# Reshaping a nanobody paratope on adenine phosphoribosyltransferase

The surface that the binder covers combines a helix carrying both acidic and basic side chains, the edge of a strand, and nearby loops that offer small residues, a carboxylate and an aromatic ring. The target is adenine phosphoribosyltransferase, an enzyme that recycles adenine into AMP; the sequence shown may be one domain of it. The binder is a nanobody, a single antibody domain that makes contact mainly through three loops, CDR1 to CDR3. Nothing here has been measured in a laboratory: the structures are computed, and each effect is called from a prediction model's own score for the interface.

Target sequence: MNLKDYIATIENYPKEGITFRDISPLMADGNAYSYAVREIVQYATDKKIDMIVGPEARGFIVGCPVAFELGIGFAPVRKPGKLPREVISADYEKEYGVDTLTMHADAIKPGQRVLIVDDLLATGGTVKATIEMIEKLGGVVAGCAFLVELDELNGREKIGDYDYKVLMHY

Starting binder sequence: QVQLQESGGGLVQAGGSLRLSCAGSGRIPSSYRMAWFRQAPGKEREFVSSIRWSDGSTVYRDSVKGRFTIARDNAANAVYLQMNSLKPEDTAVYYCAAINLKTAELYWGQGTQVTVSS

Here is the predicted structure of the unmutated complex.
């Protein structure tokens, strides 16, 4: 299956000069969506994953089906103020400024093996912040999986020594 | 398999300092993260600090940030934890850990006791 056939490309969205890679047609097609999820499940199968972690919102859309298929839990990463109860946080730099991400302080137990799942690897800020939070909780990042990588943004540099999988490159 | 040997634990008064050391049995590959965990009696083991072998970047548990410093010495094949402004709440067995970032395999040392008296 060629998953790129299910990606819509929208020029100048959300603003001038941006090429947006829209995964909505992939999600809407049961065969393409199931195929993409199963490719990530296959990547995870020999890694003894205890927990899936995914950032809002599209990391939920990809990560939750993976967690379901593996029969394991899912822990969300969200912007500040979106999760009740005690959270931990990590900052990351973007083009101009700093963003913050949070996850529950009890989401990961020490020694648990975690797979990070998101739809997009762009600059790598989100995945770097997510790795930091997992490590603060004593978790072990066993891999990172993405539907799409934007190669020109060099997000894989933020992943560095960790193992990762990408289904599509642009 | 990497074998880890901790040293430097002991009894110290509150407000004092200790330096823990962890030596690997062989060269630590660049793809590893080295970490300190601790476990107090009756409690779960908890993360303290880590350092990536490749670039030296560090992570700290919030309760120790500013008091504890993790450092690596590539030549000595060792990682250190400098613990300043120690509190009775820091009393625990401290474990060195090595994490292979490619495989996520986790190796533990045997632990060293740190006791902080008031």
């Amino acid at each position: 299956m060629n998953l790129k056939d299910y990606i819509a490309t929208i020029e100048n969205y959300p603003k001038e000069g941006i090429t947006f890679r829209d995964i909505s047609p992939l999600m809407a097609d049961g065969n393409a969506y199931s195929y993409a999820v199963r490719e990530i499940v296959q990547y995870a199968t020999d890694k003894k994953i205890d927990m899936i972690v995914g950032p809002e919102a599209r990391g939920f859309i990809v990560g939750c089906p993976v967690a379901f298929e593996l029969g394991i839990g899912f822990a969300p990463v969200r912007k500040p103020g979106k999760l009740p109860r005690e959270v931990i946080s990590a900052d990351y730099e973007k083009e101009y400024g700093v963003d913050t991400l949070t996850m529950h302080a009890d989401a990961i137990k020490p020694g648990q093996r975690v797979l990070i799942v998101d739809d997009l690897l762009a600059t790598g800020g989100t995945v770097k912040a997510t790795i930091e939070m997992i490590e603060k909780l004593g978790g072990v990042v066993a891999g990172c999986a993405f539907l799409v990588e934007l190669d020109e943004l060099n997000g894989r540099e933020k992943i560095g020594d960790y193992d990762y999988k990408v289904l599509m490159h642009y | 398999q990497v074998q880890l040997q901790e040293s430097g634990g002991g009894l110290v008064q509150a407000g004092g300092s200790l330096r823990l050391s962890c030596a690997g049995s062989g060269r630590i590959p660049s793809s590893y993260r080295m970490a300190w965990f601790r476990q107090a009696p009756g409690k779960e083991r908890e993360f303290v600090s880590s350092i990536r072998w490749s670039d030296g970047s560090t992570v700290y548990r919030d309760s120790v940030k500013g008091r504890f410093t993790i450092a690596r010495d590539n030549a000595a094949n060792a990682v250190y934890l400098q613990m300043n402004s120690l509190k009775p709440e820091d009393t625990a067995v401290y474990y060195c850990a090595a994490i292979n970032l490619k495989t996520a395999e986790l190796y533990w040392g045997q632990g060293t006791q740190v006791t902080v008296s008031s």

Residues are numbered sequentially along each chain, not by an antibody scheme. In the starting model, binder Arg33 forms a salt bridge with target Glu135, and binder Asp62 forms one with target Lys136. Framework residue Phe47 lies across the same helix. From CDR3, the backbones of Thr103 and Ala104 hydrogen-bond to target Arg113, while Leu101 and Lys102 rest against the loop at Asp161. Each round below makes one or two edits to the best design so far, called the parent.

## Round 1: L101N

The edit replaces a CDR3 leucine with asparagine. In the parent, Leu101 lies against target Asp161 and Tyr162. Incorporating L101N is predicted to boost affinity, and the edit is carried forward. Asn101 keeps both neighbours and adds a hydrogen bond to Asp161, although binder Ser54 loses its own bond to that residue. A likely reason is that a polar amide suits a carboxylate better than a hydrocarbon side chain does.

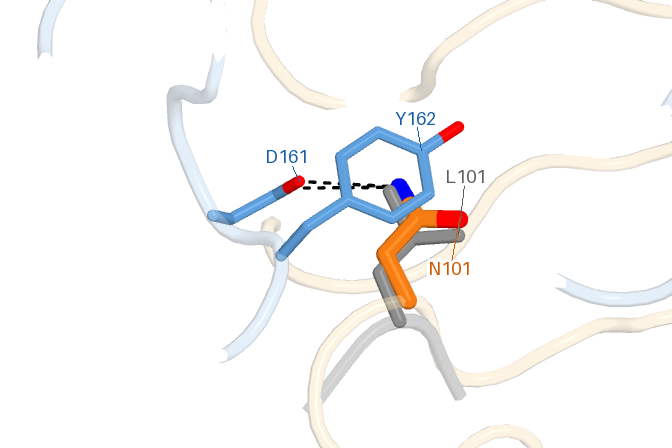
Close-up of L101N, with the old side chain gray, the new one orange and target residues Asp161 and Tyr162 blue. Dashes in these pictures mark polar contacts in a single prediction; a bond that most other predictions lack is treated as absent in the text.

## Round 2: R33P

This edit puts proline at CDR1 position 33. The parent's Arg33 rests on target Glu135, forms a salt bridge with it, and hydrogen-bonds to Tyr162. The likely effect of R33P is that binding gets much weaker, by prediction, and the parent stands. The model reaches no reliable placement for the variant, so new contacts cannot be read. Proline has no charge with which to answer Glu135, which probably contributes.

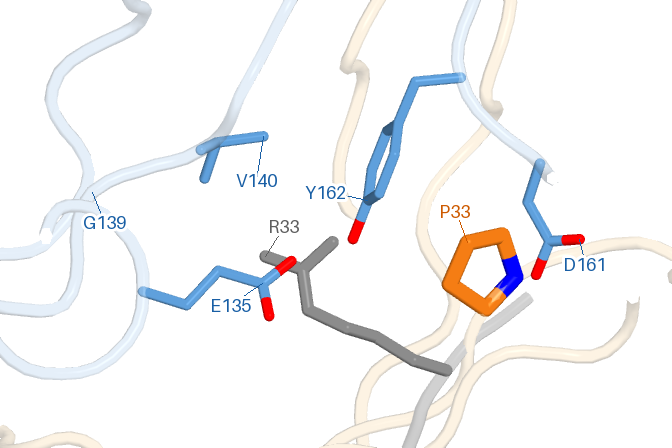
Close-up of R33P with target residues Glu135, Gly139, Val140, Asp161 and Tyr162.

## Round 3: R33M and T103W

Two edits arrive together: methionine for Arg33, and tryptophan for Thr103 in CDR3. Arg33 has the Glu135 and Tyr162 contacts just described, while Thr103 offers its backbone to target Arg113. Grafting R33M and T103W onto the parent is predicted to loosen its grip on the target severely, so neither is kept. Again the predicted placement is too uncertain to interpret. Methionine cannot replace the arginine's charge, but the pair does not show how much of the loss belongs to either edit.

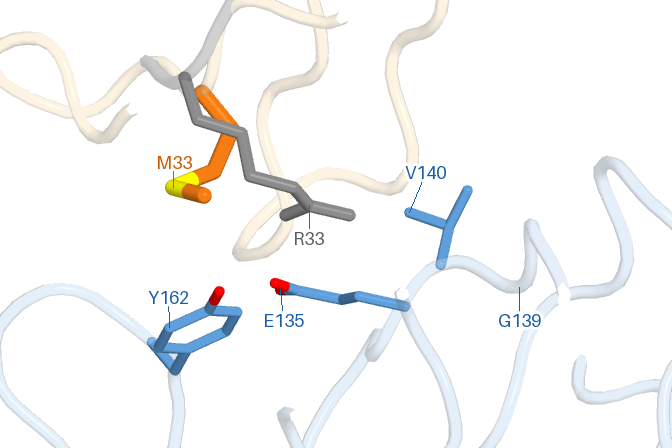
Close-up of R33M, laid onto the earlier design's pose, with target residues Glu135, Gly139, Val140 and Tyr162.

## Round 4: S30T and S31N

Both edits fall in CDR1. In the parent, Ser30 only grazes target Asp161, whereas Ser31 lies against it. Introduced into this binder, S30T and S31N together are a predicted improvement for binding, and both join the parent. Thr30 still only grazes Asp161, and Asn31 still lies against it. The new contacts are elsewhere: binder Glu44 forms a salt bridge with target Lys109, and binder Arg52 hydrogen-bonds to Tyr162. The direct contacts do not explain the gain, and the round does not separate the two edits.

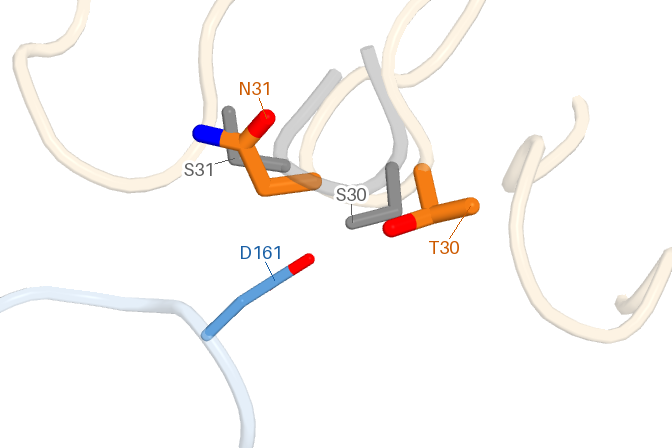
Close-up of S31N and S30T with target residue Asp161.

## Round 5: R33N and A104W

Asparagine replaces Arg33 while tryptophan replaces Ala104 in CDR3. Arg33 holds its salt bridge with target Glu135; Ala104 bonds through its backbone to Arg113 and nestles against Val140 and Ala142. Incorporating R33N and A104W is predicted to reduce affinity sharply, and the parent is unchanged. No trustworthy placement emerges. One edit removes a charge and the other adds a great deal of bulk, so either or both could be responsible.

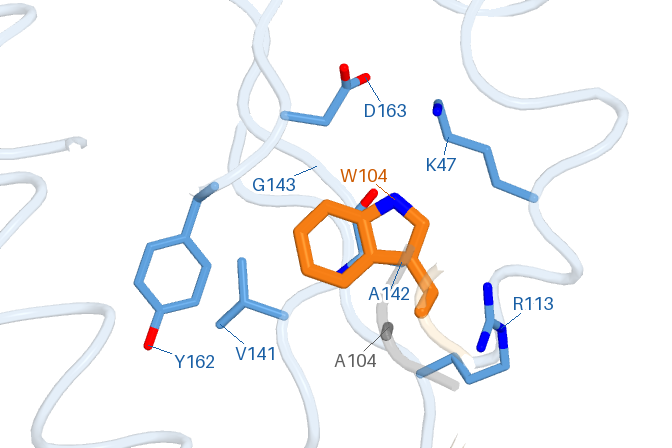
Close-up of A104W, laid onto the earlier design's pose, with target residues Lys47, Arg113, Val141, Ala142, Gly143, Tyr162 and Asp163.

## Round 6: N31S and N101T

One edit returns position 31 to serine; the other puts threonine at 101. In the parent, Asn31 lies against target Asp161, and Asn101 hydrogen-bonds to Asp161 while touching Tyr162. The likely effect of N31S with N101T is that binding gets much weaker in the model, so both asparagines stay. Ser31 now just grazes Asp161, while the Thr101 side chain bonds to that residue's backbone. Binder Ser54 regains a bond to Asp161, but Arg52 no longer rests on Tyr162, and Lys102 loses its salt bridge with Asp163. These wider losses may outweigh the gains, though the edits cannot be judged separately.

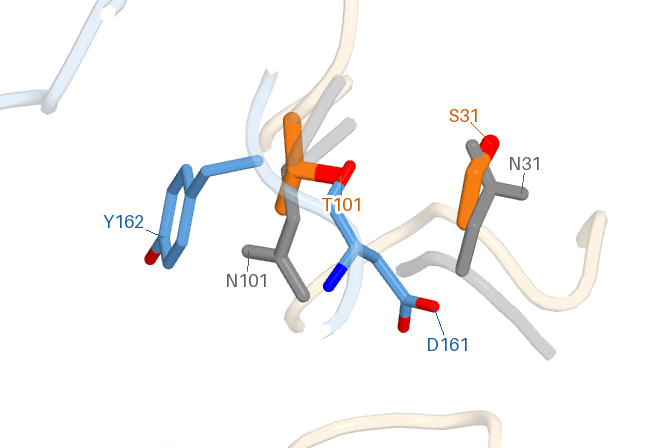
Close-up of N101T and N31S with target residues Asp161 and Tyr162.

## Round 7: N31D

Here aspartate replaces Asn31, which lies against target Asp161 in the parent. Grafting N31D onto the parent loosens its predicted grip on the target by a wide margin, and the edit is dropped. Asp31 occupies much the same place, and binder Phe37 and Phe47 even gain contacts with Pro110 and Gly138. The probable fault is charge: two carboxylates now face each other.

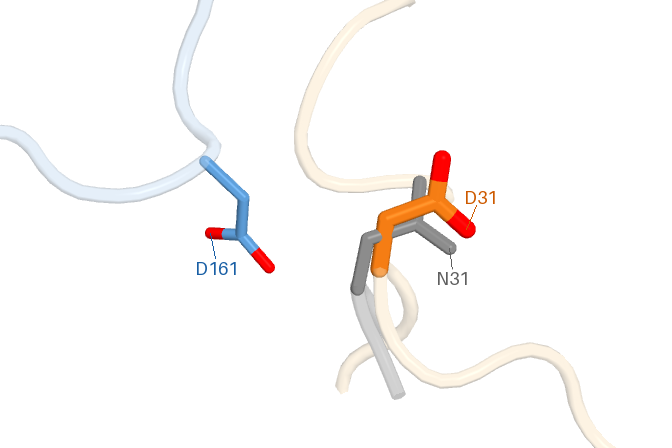
Close-up of N31D with target residue Asp161.

## Round 8: R52N

The edit shortens a CDR2 side chain and removes its charge. The parent's Arg52 rests on target Tyr162 and hydrogen-bonds to it. Introduced into this binder, R52N is a predicted setback for binding, plain but not among the largest, and Arg52 remains. Asn52 has no lasting contact with the target, and binder Asn101 loses its hydrogen bond to Asp161. The shorter side chain probably cannot reach what arginine reaches.

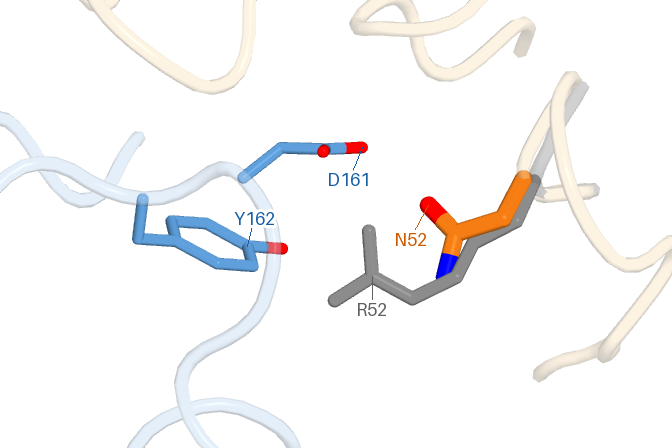
Close-up of R52N with target residues Asp161 and Tyr162.

## Round 9: N101Y

Tyrosine now takes the place of Asn101, the residue that hydrogen-bonds to target Asp161 and rests on Tyr162. Incorporating N101Y is predicted to reduce affinity strongly, and the parent keeps its asparagine. The model offers no dependable placement from which to read contacts. Tyrosine is much larger than asparagine, so crowding is a reasonable suspicion, but no more than that.

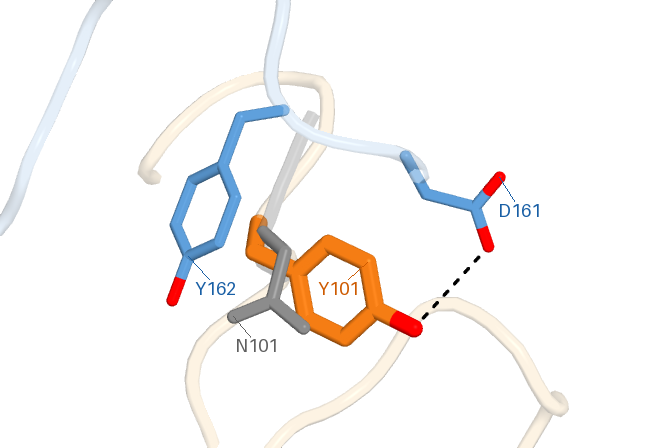
Close-up of N101Y with target residues Asp161 and Tyr162.

## Round 10: A104S

This small edit adds a hydroxyl to Ala104, whose backbone bonds to target Arg113 and whose side chain touches Val140 and Ala142. The likely effect of A104S is that binding gets far weaker, according to the model, and the alanine stays. Ser104 keeps the backbone bond and gains another hydrogen bond to Arg113, yet loses Val140. Binder Ile99 also leaves Val140, and Thr103 gives up its backbone bond. A polar group may suit this partly apolar spot poorly.

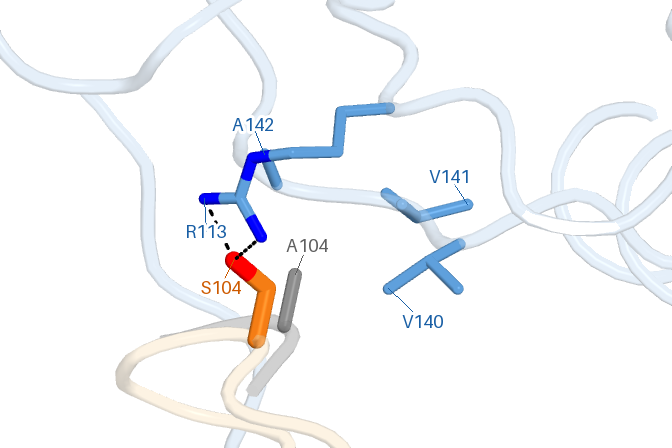
Close-up of A104S with target residues Arg113, Val140, Val141 and Ala142.

## Round 11: T103I

Isoleucine replaces Thr103, which meets target Arg113 through its backbone. Grafting T103I onto the parent is predicted to loosen its grip on the target greatly, so the threonine is retained. Ile103 keeps the backbone bond, and binder Phe47 gains Gly138. However, Asn101 loses its hydrogen bond to Asp161 and Ala104 its contact with Val140. The contacts at position 103 itself do not account for the drop.

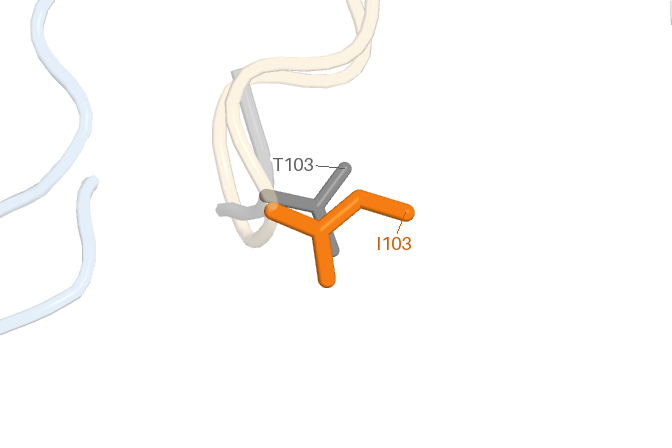
Close-up of T103I, with no target residue close enough to be drawn.

## Round 12: A104I

Position 104 is edited again, this time to isoleucine. The parent's Ala104 combines its backbone bond to target Arg113 with contacts to Val140 and Ala142. Introduced into this binder, A104I is a severe predicted setback for binding, and it is not adopted. The interface is not placed with any certainty. Isoleucine is apolar like alanine but considerably larger, so limited room is a plausible cause.

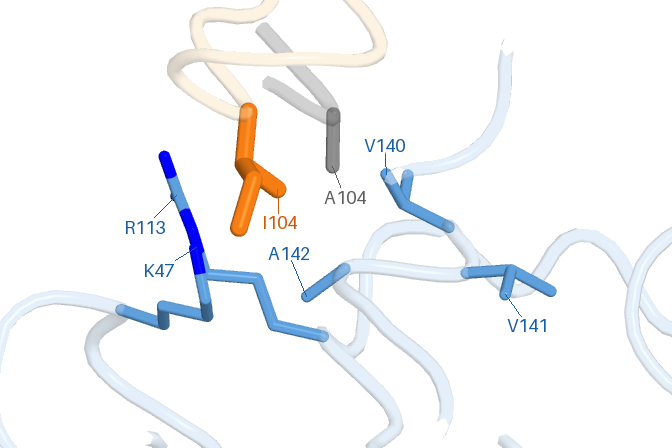
Close-up of A104I with target residues Lys47, Arg113, Val140, Val141 and Ala142.

## Round 13: V59L

In CDR2, leucine replaces Val59, which rests on target Lys136. Incorporating V59L is predicted to boost affinity, and the edit enters the parent. Leu59 touches Glu132 and Glu135 as well as Lys136. The slightly longer side chain probably covers more of the helix, meeting the hydrocarbon portions of its charged residues.

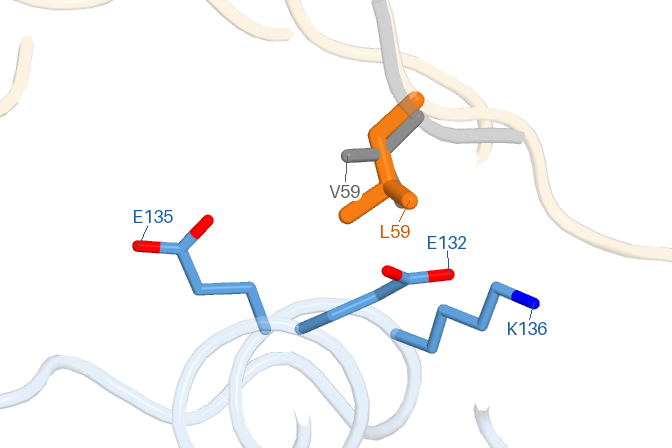
Close-up of V59L with target residues Glu132, Glu135 and Lys136.

## Round 14: L106Y

Tyrosine is placed at CDR3 position 106, where the parent's leucine has only marginal contact with target Gly111. The likely effect of L106Y is that binding gets much weaker, in the model's estimate, and Leu106 stays. Tyr106 now lies on Val140, while binder Ile99 loses that same residue. The larger ring may be displacing a contact the parent already had.

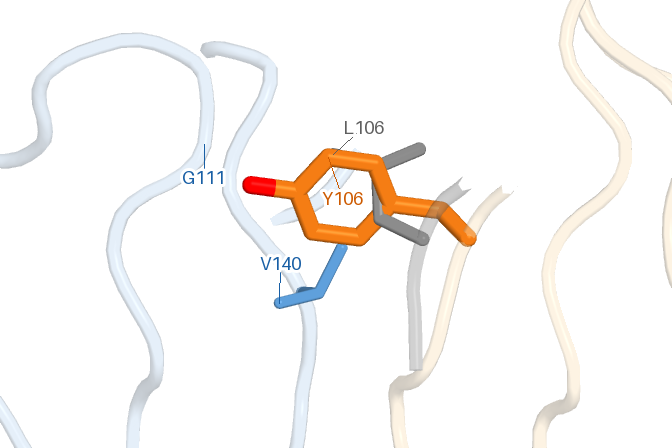
Close-up of L106Y with target residues Gly111 and Val140.

## Round 15: R33F and N101Q

Phenylalanine replaces Arg33, the salt-bridge partner of target Glu135, and glutamine replaces Asn101, which hydrogen-bonds to Asp161. Grafting R33F and N101Q onto the parent loosens its predicted grip on the target heavily, and neither is kept. Phe33 still touches Glu135 and Gln101 still rests on Asp161 and Tyr162, but the salt bridge and hydrogen bond are gone. Binder Leu59 also leaves Glu135, and Ile99 leaves Val140. Lost polar pairing is the likely theme, with the shares of the two edits unresolved.

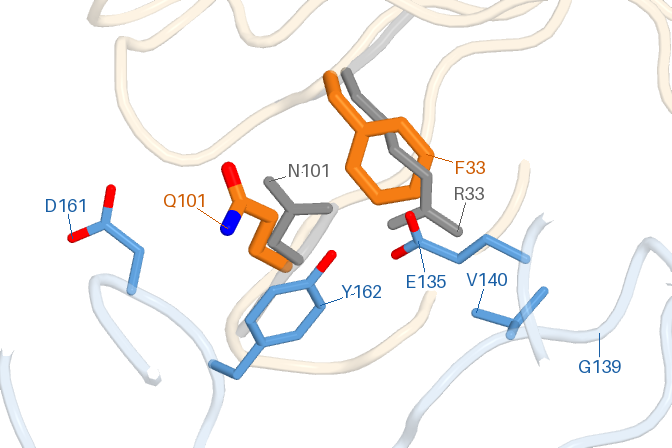
Close-up of N101Q and R33F with target residues Glu135, Gly139, Val140, Asp161 and Tyr162.

## Round 16: R33T

Threonine is tried alone at position 33, in place of the arginine paired with target Glu135. Introduced into this binder, R33T is a large predicted setback for binding, and Arg33 remains. The Thr33 side chain hydrogen-bonds to the backbone of Glu135 and touches Lys136, but the whole binder is placed differently. A neutral side chain cannot restore the lost salt bridge.

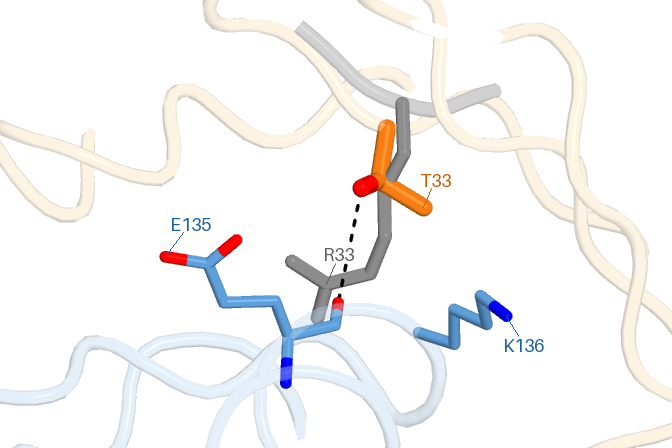
Close-up of R33T, with the old binder laid onto the new pose, and target residues Glu135 and Lys136.

## Round 17: R52E

Glutamate reverses the charge at position 52, where the parent's arginine rests on and hydrogen-bonds to target Tyr162. Incorporating R52E is predicted to reduce affinity drastically, and the edit is discarded. Glu52 sits near Glu135, and the Tyr162 contacts are gone. Repulsion between the like charges is the probable reason.

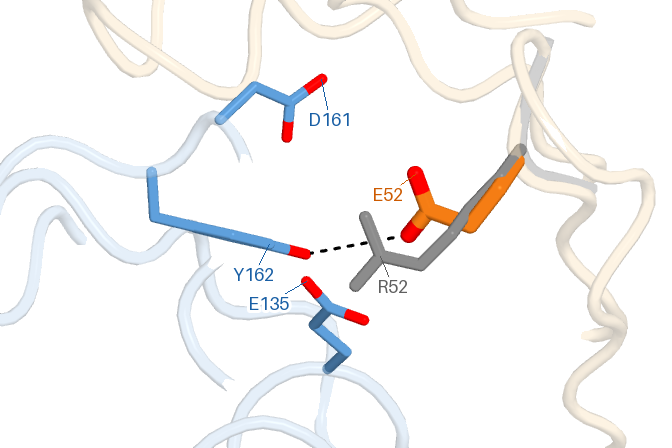
Close-up of R52E with target residues Glu135, Asp161 and Tyr162.

## Round 18: R33N and T30I

Asparagine returns at position 33, now with isoleucine at 30. The parent's Arg33 forms its salt bridge with target Glu135, while Thr30 only grazes Asp161. The likely effect of R33N with T30I is that binding gets much weaker, as modelled, and the parent stands. Asn33 makes only slight contact with Glu135 and Lys136, and Ile30 makes none that lasts. Binder Asn101 loses its bond to Asp161, and both Ile99 and Ala104 leave Val140. Loss of the arginine's charge probably matters, but the pair leaves the share of T30I open.

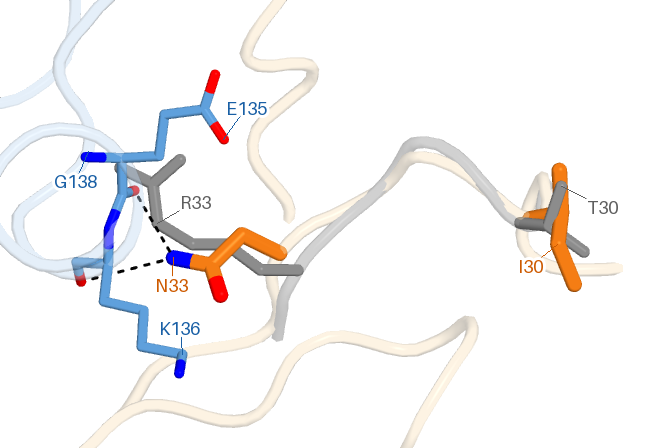
Close-up of R33N and T30I, with the old binder laid onto the new pose, and target residues Glu135, Lys136 and Gly138.

## What this target wants from a binder

The best design overall is the parent left by Round 13, which carries L101N, S30T, S31N and V59L. It is predicted to bind far better than the starting binder, through a confidently modelled interface.

Final binder sequence: QVQLQESGGGLVQAGGSLRLSCAGSGRIPTNYRMAWFRQAPGKEREFVSSIRWSDGSTLYRDSVKGRFTIARDNAANAVYLQMNSLKPEDTAVYYCAAINNKTAELYWGQGTQVTVSS

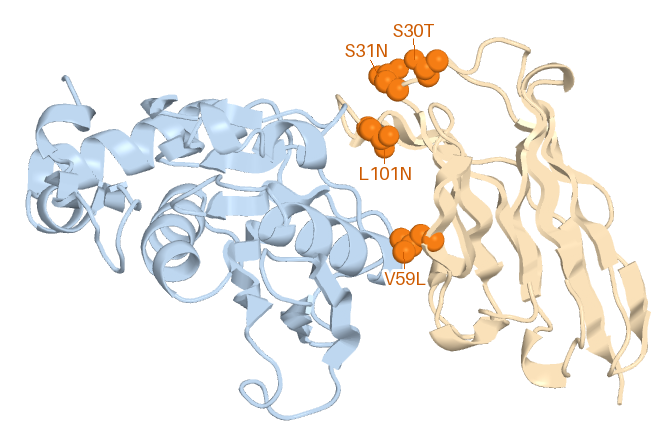
The whole final complex, with the target pale blue, the binder pale orange and the side chains that differ from the start shown as orange spheres.

On the target helix, the predictions favor a positive side chain at binder position 33 to pair with Glu135. Proline and threonine each fail there alone, and every pair that removes the arginine fails too. Position 59 favors leucine over valine, an apolar side chain long enough to span Glu132, Glu135 and Lys136. Asp62, never edited, supplies a negative partner for Lys136.

At the Asp161 and Tyr162 loop, position 101 favors asparagine over leucine or tyrosine; threonine and glutamine fared badly only alongside other edits, so their own effects remain uncertain. Position 31 favors a neutral side chain over aspartate, though the separate value of asparagine over serine is unproven. Position 52 favors arginine, which reaches Tyr162; asparagine loses that contact, and glutamate adds a negative charge near Glu135.

Beside Arg113, Val140 and Ala142, position 104 favors a small, apolar alanine: serine and isoleucine each fail alone. Position 103 favors threonine over isoleucine, for reasons the contacts leave unclear, and position 106 favors leucine over tyrosine.

Overall, the predictions favor matching each charge on the target with its opposite, keeping the CDR3 contact with the strand compact, and avoiding added negative charge near Glu135 or Asp161. A new contact is no guarantee of a gain, since several edits made one while the model lost others nearby.